# Editing a nanobody against a Corynebacterium VOC family protein

The starting design is a nanobody that rests all three of its binding loops on and around a helix of its target, a VOC family protein from Corynebacterium.

Target sequence: MPPTTRLNRGDLGFTANVDSPEEGEALYAQLAQDGGTAVMPFALAPWGDYFGVVEDKFGFRWNVTKQG

Starting nanobody: QVQLQESGGGLVQAGGSLRLSCAASGRTEIILLMGWFRQAPGKEREFVAAIRRLLGRTKYVDSVKGRFTISRDNSKNTVYLEMNSLKPEDTAVYYCGAQTPGYGTGYGEEDFAYWGQGTQVTVSS

Predicted starting complex, target first:
């Protein structure tokens, strides 16, 4: 049975720092495809990074980021 | 998880233009790349053009460069193929495809996970 424990708001969940926008896009899409839920689309953010939020099938939130 | 629907095919005279559309629905957030292939009777399905979902980079087969333009409407999950200066050789069924994680990273038929039903383009001389 998969865990359903969620990180509380103060920790914002896991952060995945990737080396390229393509790697970030692929990780984001993989987590979504594998039973996850898109929370914030992975895209270029106003501050210059690529950033998105996806919840995996176990309920853990992932901040996927590529510093610009 | 993804459905693709092509439209815009038809009959056109050589030198004319058509615009194909492919609307994606369902779990569109898993799409990395969308593209167009074509298949003439008795031939293998061949790559025509593709566009990356996030970065918008494009790739074209040499025979269509300068004549075809692929583009994406980010609000509609739709890609377009604008085909100009059409030739009888462009006559084929055009298929929309989507590449998702776990498939290849190239531009072969085997690298795409989801396909539309195809739309006929016929170019008369």

Every structure and binding outcome here is predicted, and none is measured. Residues are numbered sequentially along each chain, without an antibody numbering scheme.

At one end of the helix, CDR2 lays Leu54 and Leu55 on a patch formed by target Pro21, Phe42 and Tyr50, while its Arg52 and Arg57 form salt bridges with target Glu25 and Glu22, respectively. Further along, CDR3 sets Pro101 against target Ala29 and Gln30. At the far end, Arg27 of CDR1 hydrogen-bonds to the target backbone at Ala32 and Gly36. Each mutant is made from the best design so far, called the parent sequence.

## 1. What do R52E and P101T do?

The mutant ranks lower than the starting design and cannot be placed reliably on the target. Binder Arg52 pairs with target Glu25, so a glutamate probably turns attraction into repulsion. Threonine also removes the proline ring that lies against target Ala29 and Gln30. Either edit could be responsible.

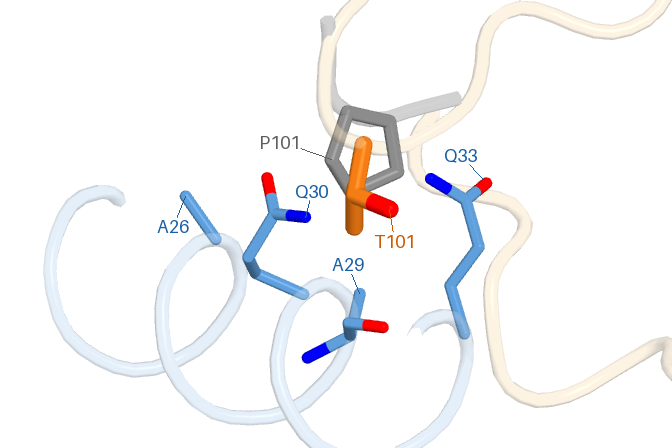
P101T laid onto the parent's pose, with the old side chain in gray, the new one in orange and target Ala26, Ala29, Gln30 and Gln33 in blue. Throughout, dashed lines are the polar contacts of just the one model drawn; the description keeps to bonds found in a majority of the models.

## 2. How do E29S, R53K and T100I fare?

Together they score below the parent sequence, with no trustworthy pose. Serine shortens a side chain that rests on target Ala38, and isoleucine cannot keep the hydrogen bond from binder Thr100 to target Gln33. Binder Arg53 only grazes target Glu25, so the contacts say little about that edit.

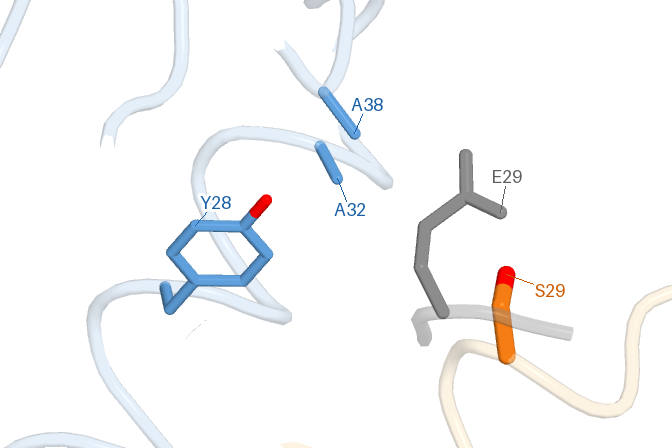
E29S beside target Tyr28, Ala32 and Ala38.

## 3. What happens with R27M, L54M and P101N?

Predicted binding is improved, and this mutant becomes the parent sequence. Binder Met54 keeps leucine's packing against target Glu25 and Phe42 and reaches Tyr28, giving up Pro21, Tyr50 and a backbone hydrogen bond to Glu25. A flexible, unbranched side chain may fit these aromatic rings better.

Binder Asn101 trades proline's contacts for a hydrogen bond to the backbone of target Ala26, while binder Met27 loses arginine's hydrogen bonds and just brushes target Gln33. Binder Thr100 loses its bond to that glutamine too. With so much shifting, no single edit can take the credit.

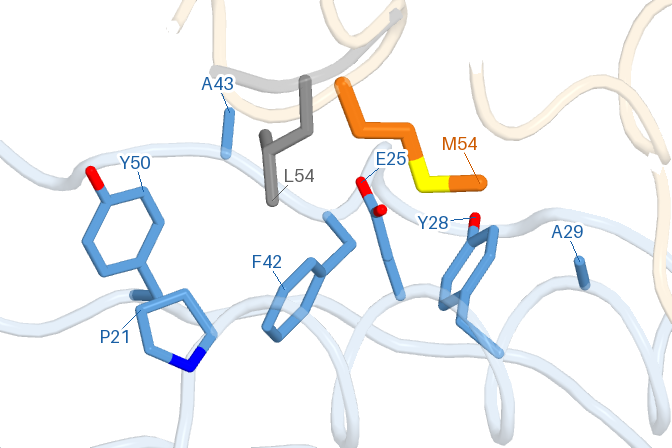
L54M among target Pro21, Glu25, Tyr28, Phe42 and Tyr50.

## 4. Where do L55K and N101I land?

They rank far lower, and the binding mode becomes uncertain. In the parent sequence, Leu55 contacts target Pro21, Glu22, Glu25, Phe42 and Tyr50. Despite the nearby glutamates, lysine's charge may be costly to bury against the rings. Isoleucine also removes the amide that links binder Asn101 to target Ala26.

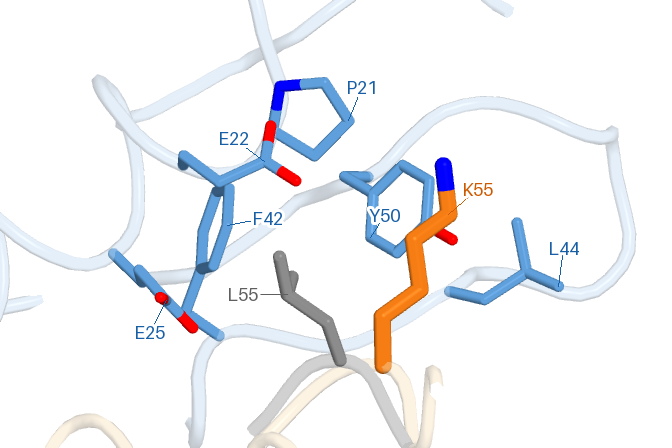
L55K overlaid on the parent's pose, near target Pro21, Glu22, Glu25, Phe42 and Tyr50.

## 5. What comes of M27T, R52Y and L55R?

Predicted binding is sharply reduced, and no dependable complex emerges. Tyrosine cannot replace the salt bridge to target Glu25, and arginine again puts a charge where binder Leu55 meets nonpolar surface. Binder Met27 has little contact to lose, which makes the CDR2 edits the likelier causes.

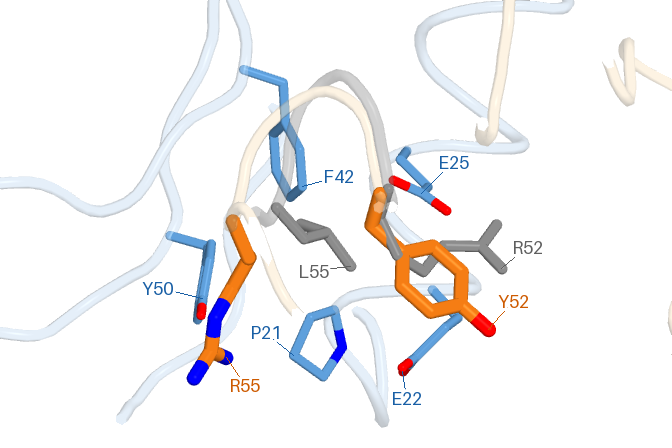
L55R and R52Y set onto the parent's pose, with target Pro21, Glu22, Glu25, Phe42 and Tyr50.

## 6. What if M54L and N101P restore two starting residues?

The mutant scores far below the parent sequence and has no convincing placement. It gives up the methionine that reaches target Tyr28 and the asparagine that bonds to target Ala26. Only R27M now separates it from the start, so that edit alone does not appear to explain the gain in mutant 3.

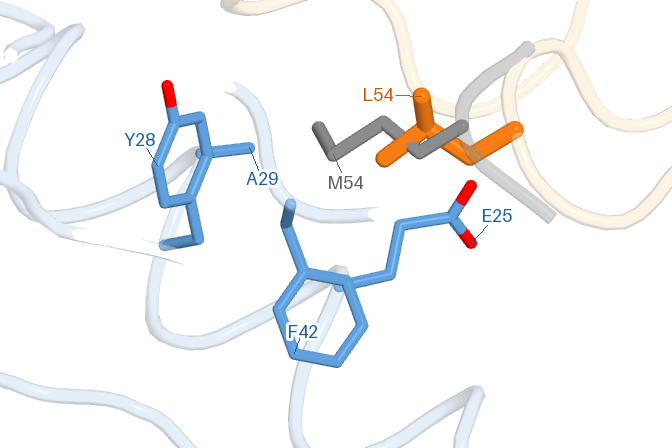
M54L next to target Glu25, Tyr28, Ala29 and Phe42.

## 7. How does the nanobody respond to I30N and M54R?

It ranks much worse, leaving its pose in doubt. Binder Ile30 lies against target Gln33, and binder Met54 against target Glu25, Tyr28 and Phe42. Both edits put polar groups where nonpolar side chains provide packing, and any attraction between arginine and the glutamate seems insufficient to compensate.

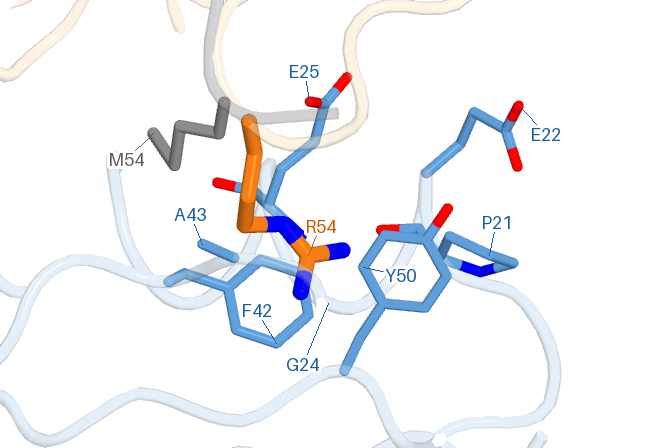
M54R superimposed on the parent's pose, among target Pro21, Glu25, Phe42 and Tyr50.

## 8. What is the effect of I30Y and L55I?

Predicted binding is greatly reduced, with no reliable new contacts to inspect. Tyrosine may be too bulky for the spot beside target Gln33. Isoleucine branches closer to the backbone than leucine, which could alter the fit around target Phe42 and Tyr50. This mutant cannot separate the two effects.

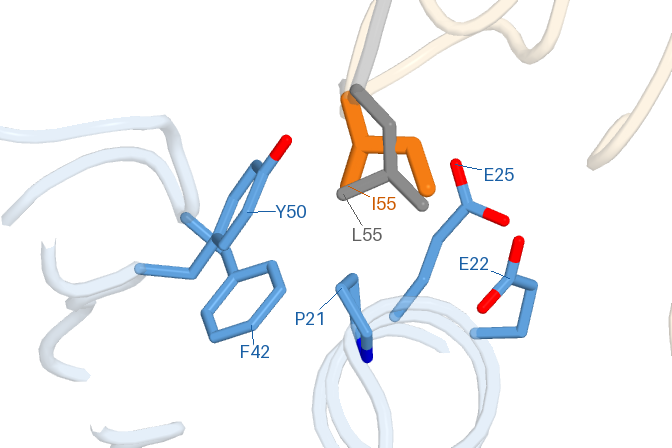
L55I facing target Pro21, Glu22, Glu25, Phe42 and Tyr50.

## 9. What about E29D, R52A and L55I?

This combination ranks far below the parent sequence, and its position on the target is unresolved. Alanine deletes the salt bridge to target Glu25, aspartate shortens the side chain touching target Ala32, and isoleucine reshapes binder position 55. The lost charge pair is a plausible cause, though it is not isolated.

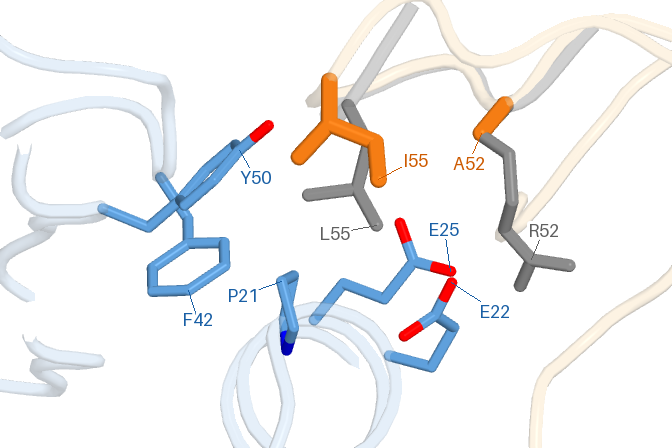
L55I and R52A placed on the parent's pose, beside target Pro21, Glu22, Glu25, Phe42 and Tyr50.

## 10. How does pairing M27K with L55I turn out?

The pair ranks higher, and both edits are carried forward. Binder Lys27 hydrogen-bonds to the backbone of target Ala32 and Gly36, as the original arginine does and methionine cannot. A long side chain with a positive tip suits exposed backbone carbonyls. Its CDR1 neighbors gain packing too: Glu29 with target Ala38, Ile30 with target Ala32, and Leu32 with target Ala29.

Binder Ile55 keeps all of leucine's partners except target Phe42. Since it is tolerated here, the accompanying edits look more responsible for the losses in mutants 8 and 9.

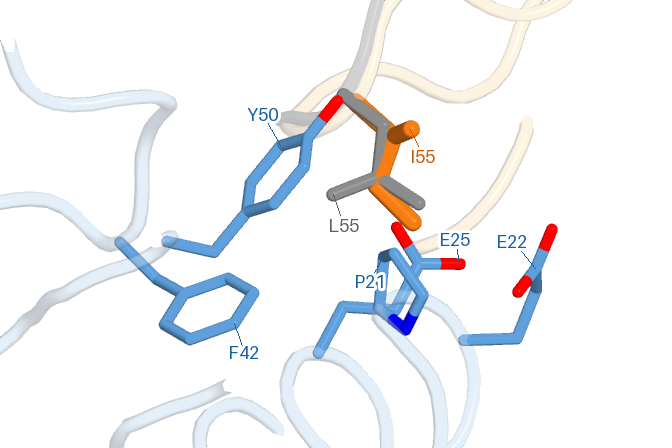
L55I with target Pro21, Glu22, Glu25, Phe42 and Tyr50 around it.

## 11. What if M54L and I55L return CDR2 to its starting sequence?

The mutant scores far below the new parent sequence and lacks a credible pose. Leucine at binder position 55 is compatible with the gain in mutant 3, whereas M54L now features in two large drops. That suggests methionine's reach toward target Tyr28 matters, even against a substitute of similar size.

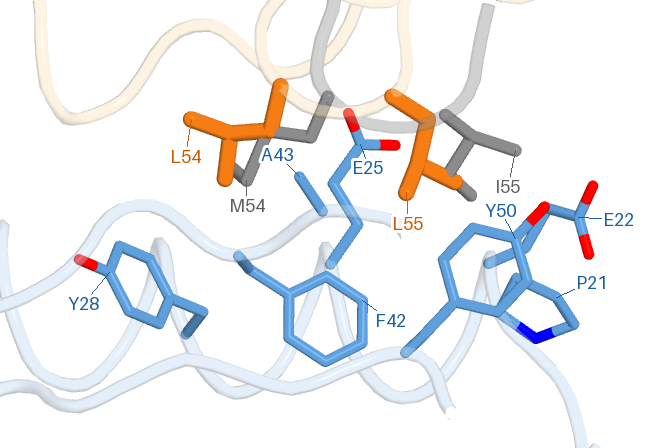
I55L and M54L near target Pro21, Glu25, Tyr28, Phe42 and Tyr50.

## 12. How do the aromatic edits M54F and I55W rank?

They rank far worse, and the prediction settles on no clear arrangement. Binder Met54 and Ile55 already cover target Pro21, Tyr28, Phe42 and Tyr50 between them. Larger, rigid rings may crowd this surface, so hydrophobicity alone does not seem to be enough.

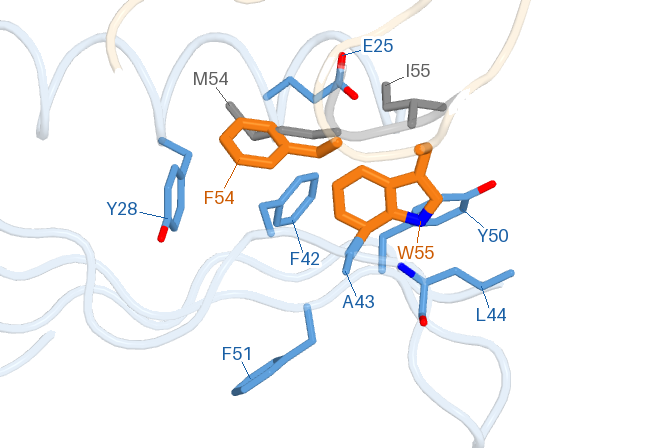
I55W and M54F alongside target Glu25, Tyr28, Phe42 and Tyr50.

## 13. What follows from T100I and N101P?

This mutant scores above the parent sequence and replaces it. Binder Pro101 gives up asparagine's hydrogen bonds to target Ala26 and Gln30, but nestles against Ala29, Gln30 and Gln33 and keeps the backbone bond to Gln33. Its ring may suit the helix surface and stiffen the loop.

Binder position 100 only skims target Gln33 before and after, so contacts do not explain any contribution from isoleucine. Both edits appear separately in lower-ranking mutants 2 and 6, a reminder that the rest of the sequence matters.

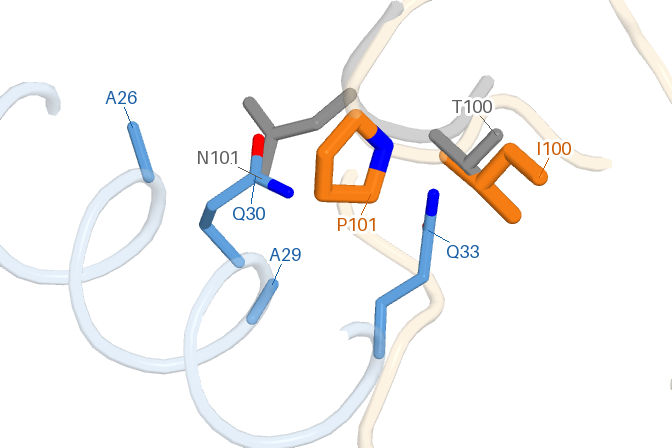
N101P and T100I by target Ala26, Ala29, Gln30 and Gln33.

## 14. Where do I30G, R52S and I55N leave the design?

Predicted binding is heavily reduced, and no pose can be trusted. Glycine removes the side chain resting on target Ala32 and Gln33, serine forfeits the salt bridge to target Glu25, and asparagine brings a polar amide to target Pro21 and Tyr50. Any of these could contribute.

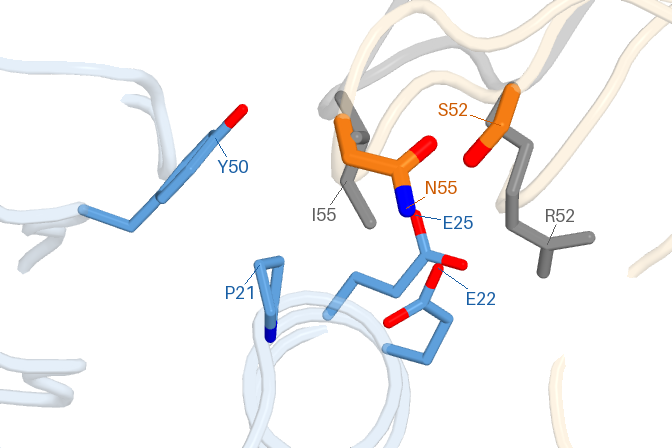
I55N and R52S mapped onto the parent's pose, with target Pro21, Glu22, Glu25 and Tyr50.

## 15. What do E29D and R52V change?

The mutant ranks much lower, without a well-defined complex. Valine has neither the reach nor the charge that binder Arg52 offers target Glu25. Aspartate preserves the charge of binder Glu29 but may fall short of target Ala38.

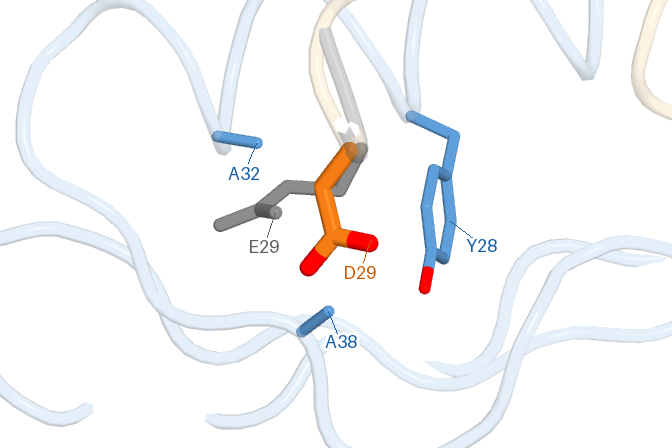
E29D laid over the parent's pose, near target Tyr28, Ala32 and Ala38.

## 16. How do E29W and R52Y compare with the parent sequence?

They score far below it, and the docking is again uncertain. Tryptophan may be too large for the space by target Ala38, while tyrosine offers target Glu25 no positive charge. The loss of binder Arg52 is a common thread with several earlier drops.

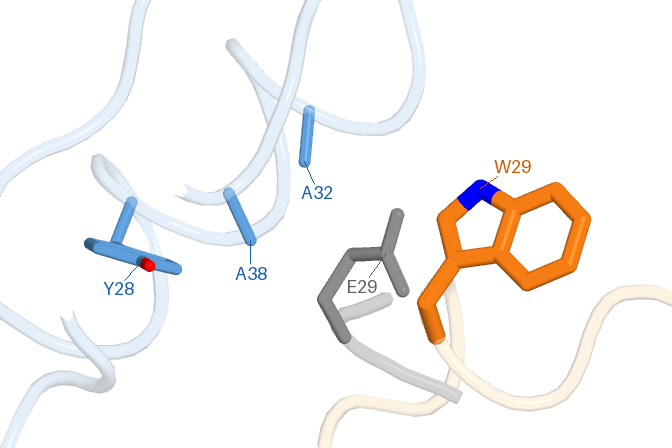
E29W close to target Tyr28, Ala32 and Ala38.

## What does this target want from a binder?

The best design is mutant 13, which ranks far above the start and has a confidently predicted interface. Its net edits are R27K, L54M, L55I and T100I, with position 101 back at proline.

Final nanobody: QVQLQESGGGLVQAGGSLRLSCAASGKTEIILLMGWFRQAPGKEREFVAAIRRMIGRTKYVDSVKGRFTISRDNSKNTVYLEMNSLKPEDTAVYYCGAQIPGYGTGYGEEDFAYWGQGTQVTVSS

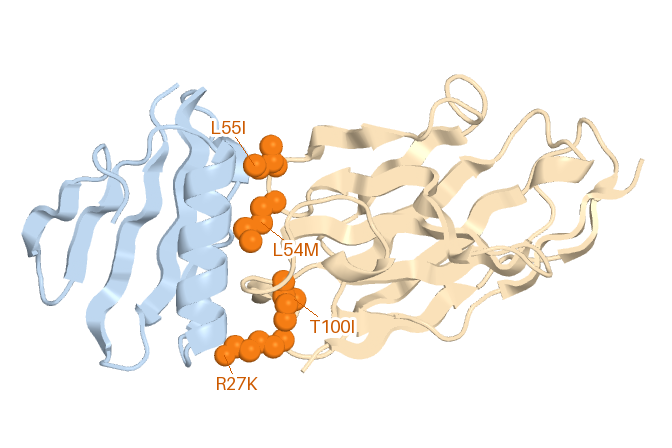
The whole final complex, with the target in pale blue, the binder in pale orange and side chains that differ from the start as orange spheres.

In CDR2, the predictions favor medium-sized nonpolar side chains flanked by positive charges. Binder Met54 meets target Tyr28 and Phe42, and binder Ile55 covers target Pro21 and Tyr50. Beside them, Arg52 and Arg57 pair with target Glu25 and Glu22. Every mutant lacking Arg52 ranks lower, although it is never edited alone, and Arg57 is untested.

In CDR1, they favor a long hydrogen-bond donor such as Lys27 for the target backbone at Ala32 and Gly36, supported by packing from binder Glu29, Ile30 and Leu32. In CDR3, they favor Pro101 against the target helix, accompanied by Ile100.

The changes to avoid, by these predictions, are removing the positive charge at binder position 52, putting charged, polar or bulky aromatic residues at 54 and 55, returning 54 to leucine, and shrinking or enlarging 29 and 30. Because every mutant combines edits, each of these preferences is an inference from the overall pattern.